Side-chain swaps in a minibinder against a RelE/StbE toxin

The binder covers a patch of strands and neighbouring loops, where nonpolar side chains lie among charged ones, on the RelE/StbE replicon stabilization toxin from Archaeoglobales.

Target sequence: MKRSKENFRVRLSPKAKKFLNKLPKNDRERILSVLGALRENPFSLNIRKLEGTEFHRVRAGRIYRIIIHIDWENRIVVVFKIDKREKVYDRL

Starting minibinder, 84 residues: MNKNLGLSKEEKEALKELIKEYLKKGILAKDSKVNIKGLELTILEKHSNEGIHKLLVRFEDGRIFIIYFDDDQKEPFYIIQKVN

All structures and outcomes here come from computation, with none measured in an assay. Each variant is made from, and compared with, the current lead, meaning the best design so far. Swaps always name binder residues.

1. Problem: Would E50Q with Y68Q be considered an affinity-maturing change? Solution: No, predicted affinity erodes sharply. The binder's loop residue E50 forms salt bridges with target R57 and R65, while its strand residue Y68 rests against target T53, E54 and F55. The variant cannot be placed reliably, and the lost charge, the lost ring or both could be responsible.

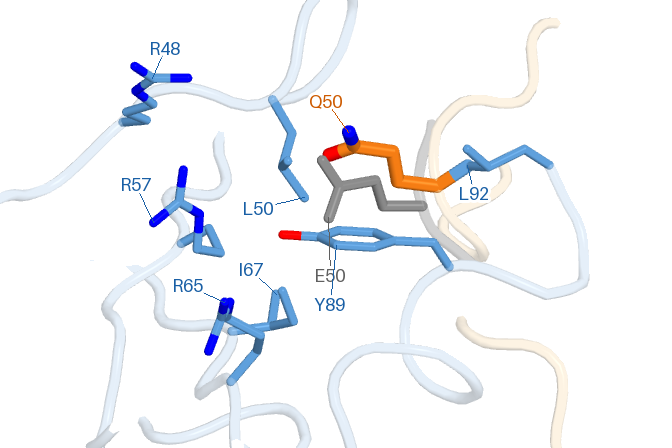
E50Q is shown with the old side chain gray, the new one orange, and target residues including L50, R57 and R65 blue. These views use one predicted model apiece and draw its polar contacts as dashes; a bond that most other predictions lack is treated as absent in the text.

2. Problem: Do D71F and F77I bring about stronger binding than that of the current lead? Solution: No, predicted binding weakens. Of these binder loop residues, D71 has no steady partner, whereas F77 lies against target S13, P14, V78 and F80. Isoleucine may fill that patch less well than a ring, but the swaps come together and the new pose is uncertain.

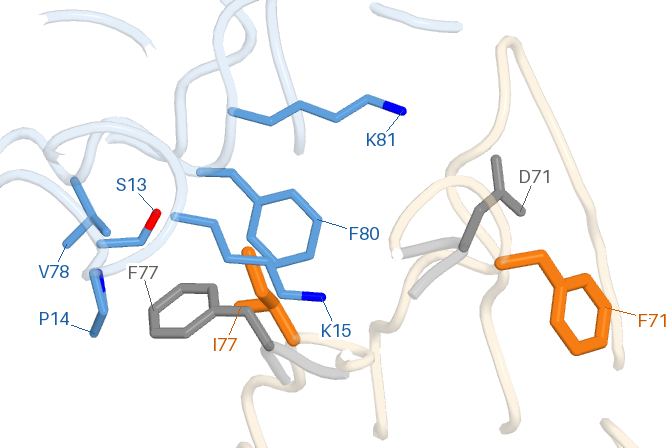
F77I and D71F are shown with target residues including P14, V78 and F80.

3. Problem: Is G51Y a gain-of-affinity substitution? Solution: No, computed affinity is essentially unchanged. The loop glycine only grazes target K81, while tyrosine reaches target L50, I67 and D83. However, binder E50 trades its salt bridge to target R57 for one to R85 and nears the like-charged D83, and binder N49 loses a hydrogen bond. Gains and losses plausibly cancel, and the swap is dropped.

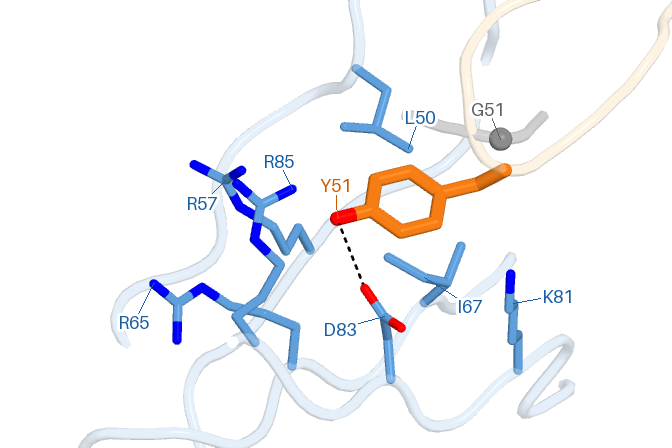
G51Y is shown with target residues including L50, I67 and D83.

4. Problem: Would H47S, E50D and D70Q together mature affinity? Solution: No, predicted affinity stays flat. Serine gives up the strand histidine's contacts with target E51 and G52. The shorter binder D50 pairs with target R65 and K81, while binder Q70 exchanges a salt bridge to target K15 for hydrogen bonds to target S13 and the F80 backbone. The trade appears even, and the starting design remains the current lead.

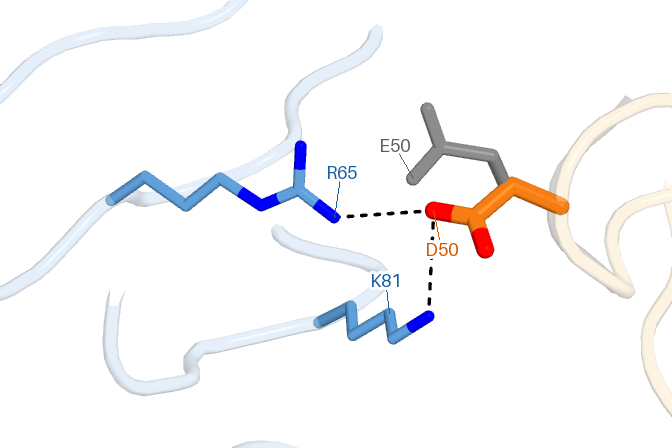
E50D is shown with target R65 and K81, the old binder laid onto the new pose.

5. Problem: Do E50W and I52L strengthen binding? Solution: Yes, stronger binding is predicted. Tryptophan gives up the loop's salt bridges, touches target L92 and hydrogen-bonds to the backbone of target E51. Leucine, on a strand, stays against target F55 and I67. The pose shifts, and binder K54 gains a salt bridge with target E54. Neither swap can be credited alone, and both carry forward.

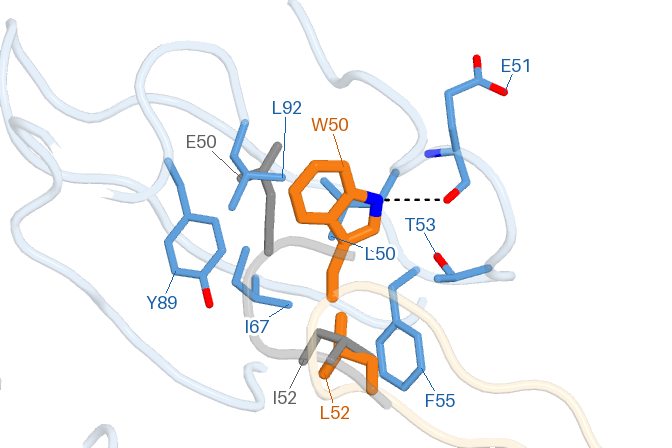
E50W and I52L are shown with target residues including E51, F55, I67 and L92.

6. Problem: Is W50E with L52I and Y68M a gain-of-affinity combination? Solution: No, it greatly reduces modelled affinity. Two swaps undo the previous gain. The third removes a tyrosine that hydrogen-bonds to target E54 and leans on target F55 and H69. Methionine lacks both ring and hydroxyl, which may add to the loss, though no dependable pose emerges.

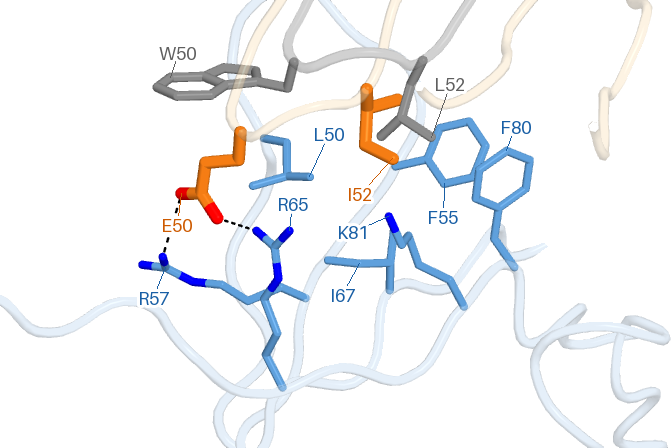
W50E and L52I are shown with target residues including F55, R57 and R65.

7. Problem: Would F77Y with I79F count as affinity-maturing? Solution: No, predicted affinity falls steeply. In the current lead, F77 and the strand residue I79 share target V78 and F80. Enlarging both may crowd this patch, but the variant's placement is too uncertain to confirm that.

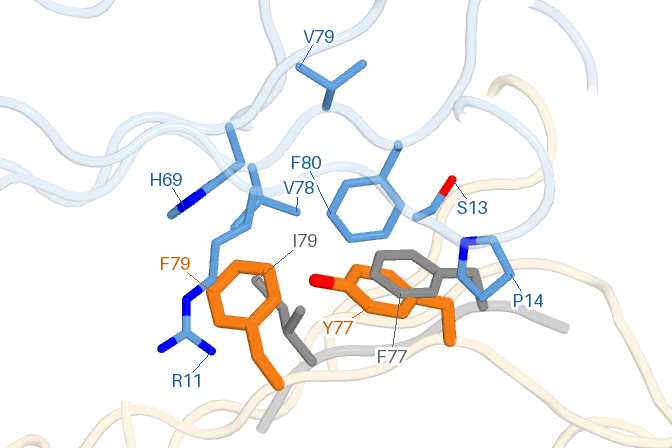
F77Y and I79F are shown with target residues including H69, V78 and F80.

8. Problem: Do N2M, N49D and F69L bring about stronger binding? Solution: No, binding is expected to be much weaker. Binder N2 and F69 only brush the target, while binder N49 hydrogen-bonds to the backbone of target E51. Aspartate's side chain cannot donate such a bond and adds negative charge near that glutamate. Without a reliable pose, this is only one possible cause.

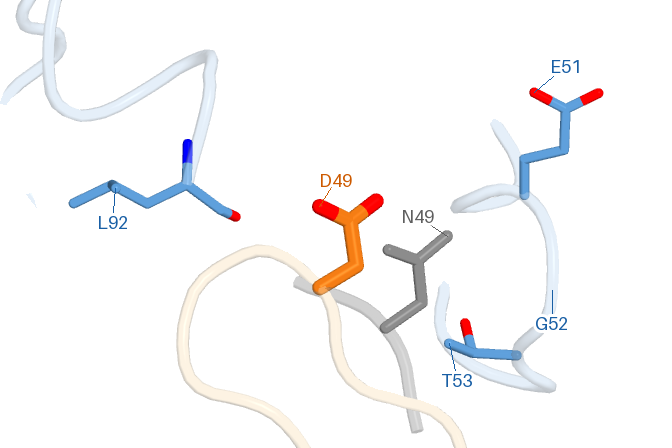
N49D is shown with target E51, G52, T53 and L92.

9. Problem: Is D70E a gain-of-affinity substitution? Solution: No, it reduces predicted affinity severely. This strand aspartate hardly reaches target K15 and F80, and glutamate keeps the charge while adding one methylene. Even so, the variant has no trustworthy pose, a result the contacts do not explain.

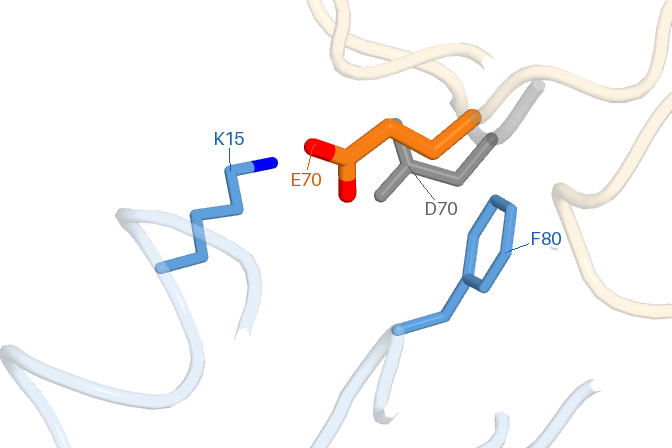
D70E is shown with target K15 and F80.

10. Problem: Would I79P be considered affinity-maturing? Solution: No, it erodes computed affinity. Isoleucine sits against target H69, V78 and F80, whereas proline, in a different pose, just skims target R11. Proline has no backbone amide hydrogen and probably disturbs the strand as well as the packing.

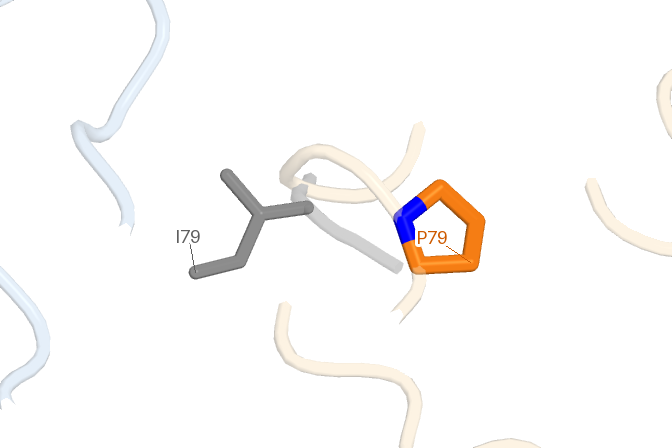
I79P is shown with the old binder laid onto the new pose and no target residue close enough to draw.

11. Problem: Do D72Y and I79M give stronger binding than the current lead's? Solution: No, predicted binding weakens greatly. Tyrosine removes the loop charge that pairs with target K15, and flexible methionine replaces the branched side chain on target H69, V78 and F80. Either could matter, and the new arrangement is unresolved.

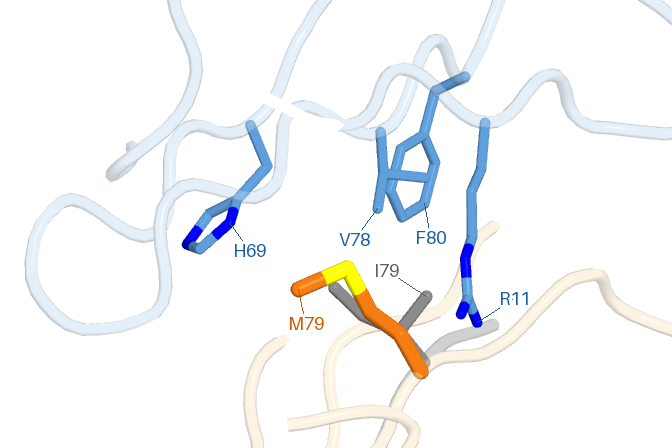
I79M is shown with target R11, H69, V78 and F80.

12. Problem: Do L52I, K54R and I79M produce a gain in affinity? Solution: No, modelled affinity drops heavily. The replaced strand residues meet target F55 and I67, target E54, and the patch around target V78, respectively. No reliable pose shows what changes. I79M recurs from the previous variant, making it a suspect, but it is not isolated.

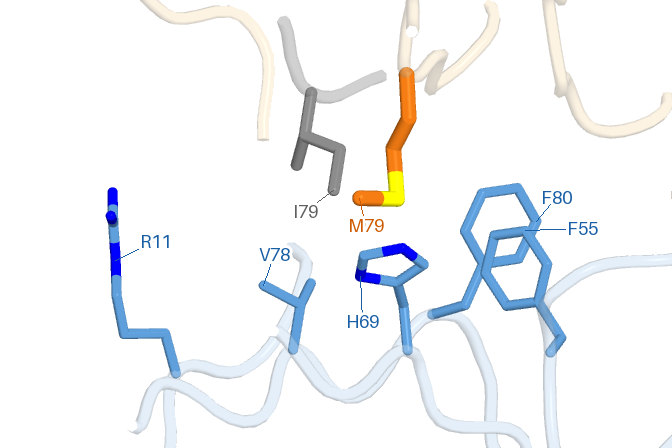
I79M is shown with target residues including F55, H69 and V78.

13. Problem: Would I79H be considered an affinity-maturing change? Solution: Yes, predicted affinity matures by a large margin. Histidine keeps contact with target V78, leaves H69 and F80 for I76, and hydrogen-bonds to target R11 and D71. Nearby, binder F77 gains target R11 and L12, and the backbone of binder Y78 bonds to that arginine. A compact polar ring seems suited to this border between nonpolar and charged surface. The swap carries forward.

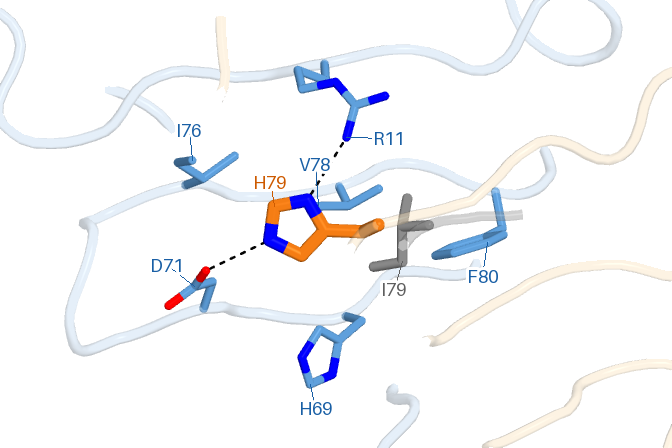
I79H is shown with target residues including R11, D71, I76 and V78.

14. Problem: Does Q81G bring about stronger binding? Solution: No, computed binding is far weaker. The strand glutamine hydrogen-bonds to target H69 and lies against target D71. Glycine holds neither, and binder H79 loses touch with target I76, suggesting that glutamine also helps seat this strand.

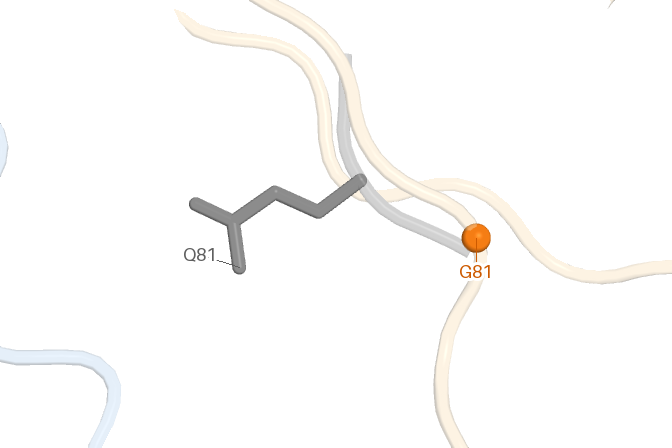
Q81G is shown with the old binder laid onto the new pose and no target residue near enough to draw.

15. Problem: Is H53L with F77Q a gain-of-affinity pair? Solution: No, predicted affinity is much reduced. Binder position 53 grazes target F55 either way. Glutamine at 77 keeps target S13 and F80 and adds K15, but loses R11, L12, P14 and V78. The missing ring is the likelier cause, although the swaps are not separated.

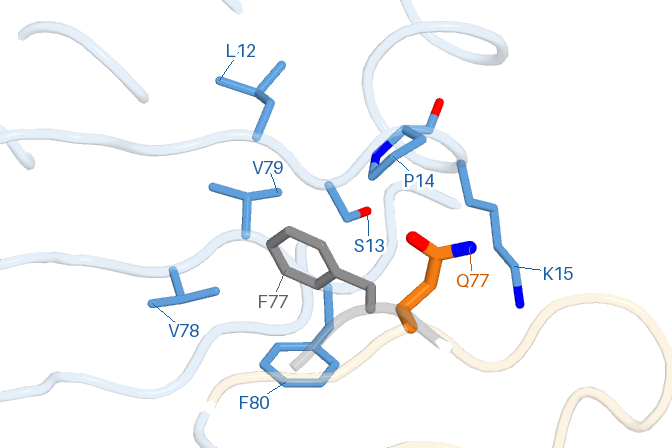
F77Q is shown with target residues including S13, P14, K15 and F80.

16. Problem: Would H47Q, K54R and D70P together mature affinity? Solution: Yes, modelled affinity improves. Glutamine keeps a hydrogen bond to the backbone of target G52 and reaches target T53. Arginine lies against target E54 without lysine's salt bridge, and proline settles onto target F80, which aspartate scarcely touches. Added packing may outweigh lost polar contacts, including the bond from binder Y68 to target E54. All three strand swaps carry forward, with their separate effects unknown.

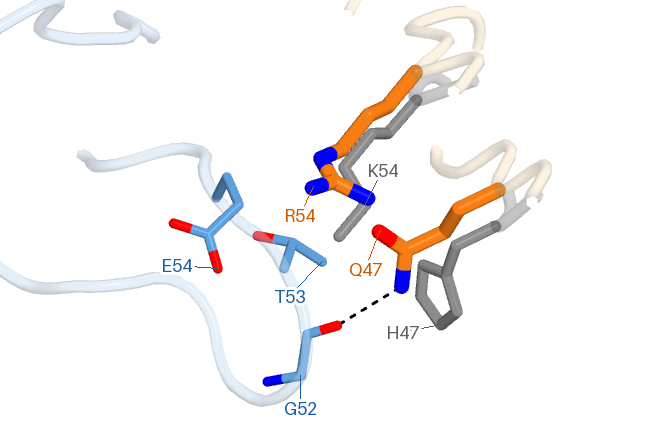
H47Q and K54R are shown with target G52, T53 and E54.

17. Problem: Does H79K give stronger binding than that of the current lead? Solution: No, predicted binding weakens sharply. Lysine keeps the packing on target D71, I76 and V78 and forms a salt bridge with that aspartate, but loses the hydrogen bond to target R11. Histidine can both donate and accept hydrogen bonds, whereas lysine only donates and may be repelled by the arginine.

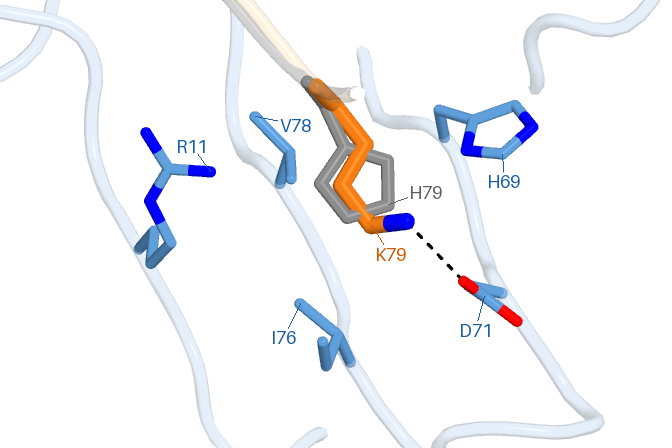
H79K is shown with target residues including R11, D71 and I76.

18. Problem: Is Y68R a gain-of-affinity substitution? Solution: No, it reduces expected affinity. Arginine keeps target F55 and H69, hydrogen-bonds to the latter and reaches target F80, but leaves target E54. The new contacts apparently cannot replace the fit of a rigid aromatic ring.

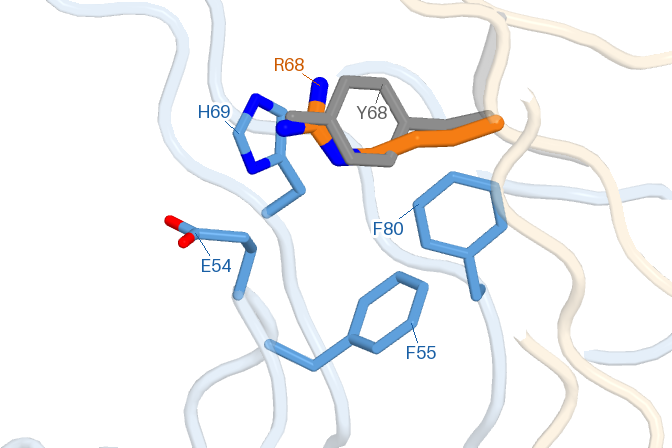
Y68R is shown with target E54, F55, H69 and F80.

19. Problem: Would L52I be considered affinity-maturing? Solution: No, predicted affinity stays about level. Both isomers cover target F55 and F80, with isoleucine touching target I67 in place of K81. Either seems to suit this nonpolar spot, and the current lead keeps its leucine.

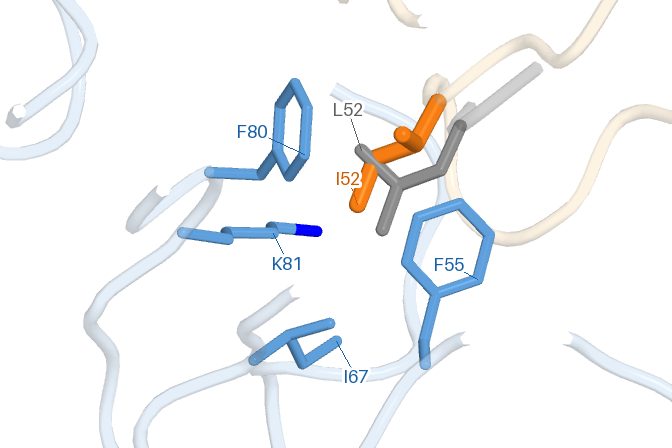
L52I is shown with target F55, I67, F80 and K81.

The best design overall is variant 16, which carries H47Q, E50W, I52L, K54R, D70P and I79H. Its interface is modelled with confidence, and it is predicted to bind far better than the starting design.

Final sequence: MNKNLGLSKEEKEALKELIKEYLKKGILAKDSKVNIKGLELTILEKQSNWGLHRLLVRFEDGRIFIIYFPDDQKEPFYHIQKVN

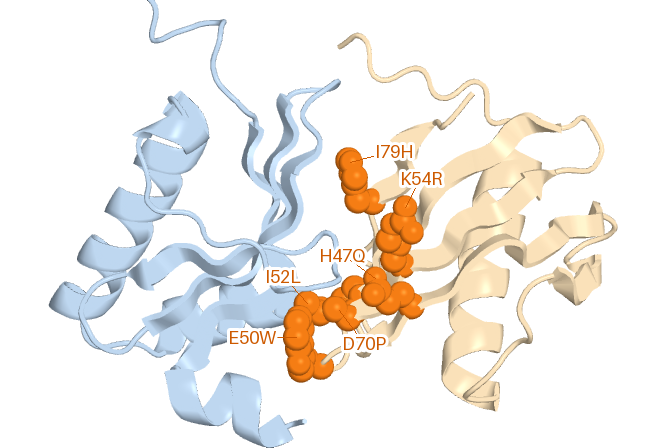
The whole final complex is shown with the target pale blue, the binder pale orange and side chains that differ from the start as orange spheres.

The predictions favor a binder that covers the target's nonpolar patch and hydrogen-bonds along its edge. The clearest preferences are histidine at binder position 79, linking target R11 and D71, glutamine at 81, bonding to target H69, and tyrosine at 68, against target E54, F55 and H69. Phenylalanine at 77, spanning target P14, V78 and F80, also appears important, though it is never swapped alone. Position 52 accepts leucine or isoleucine. Binder W50, Q47, R54 and P70 are favored as parts of combinations.

The predictions argue against lysine or proline at binder position 79, glycine at 81, glutamate at 70, and removing the rings at 68 or 77. On this surface, a new salt bridge or an extra contact does not by itself raise predicted affinity, so each needs weighing against the contacts it displaces.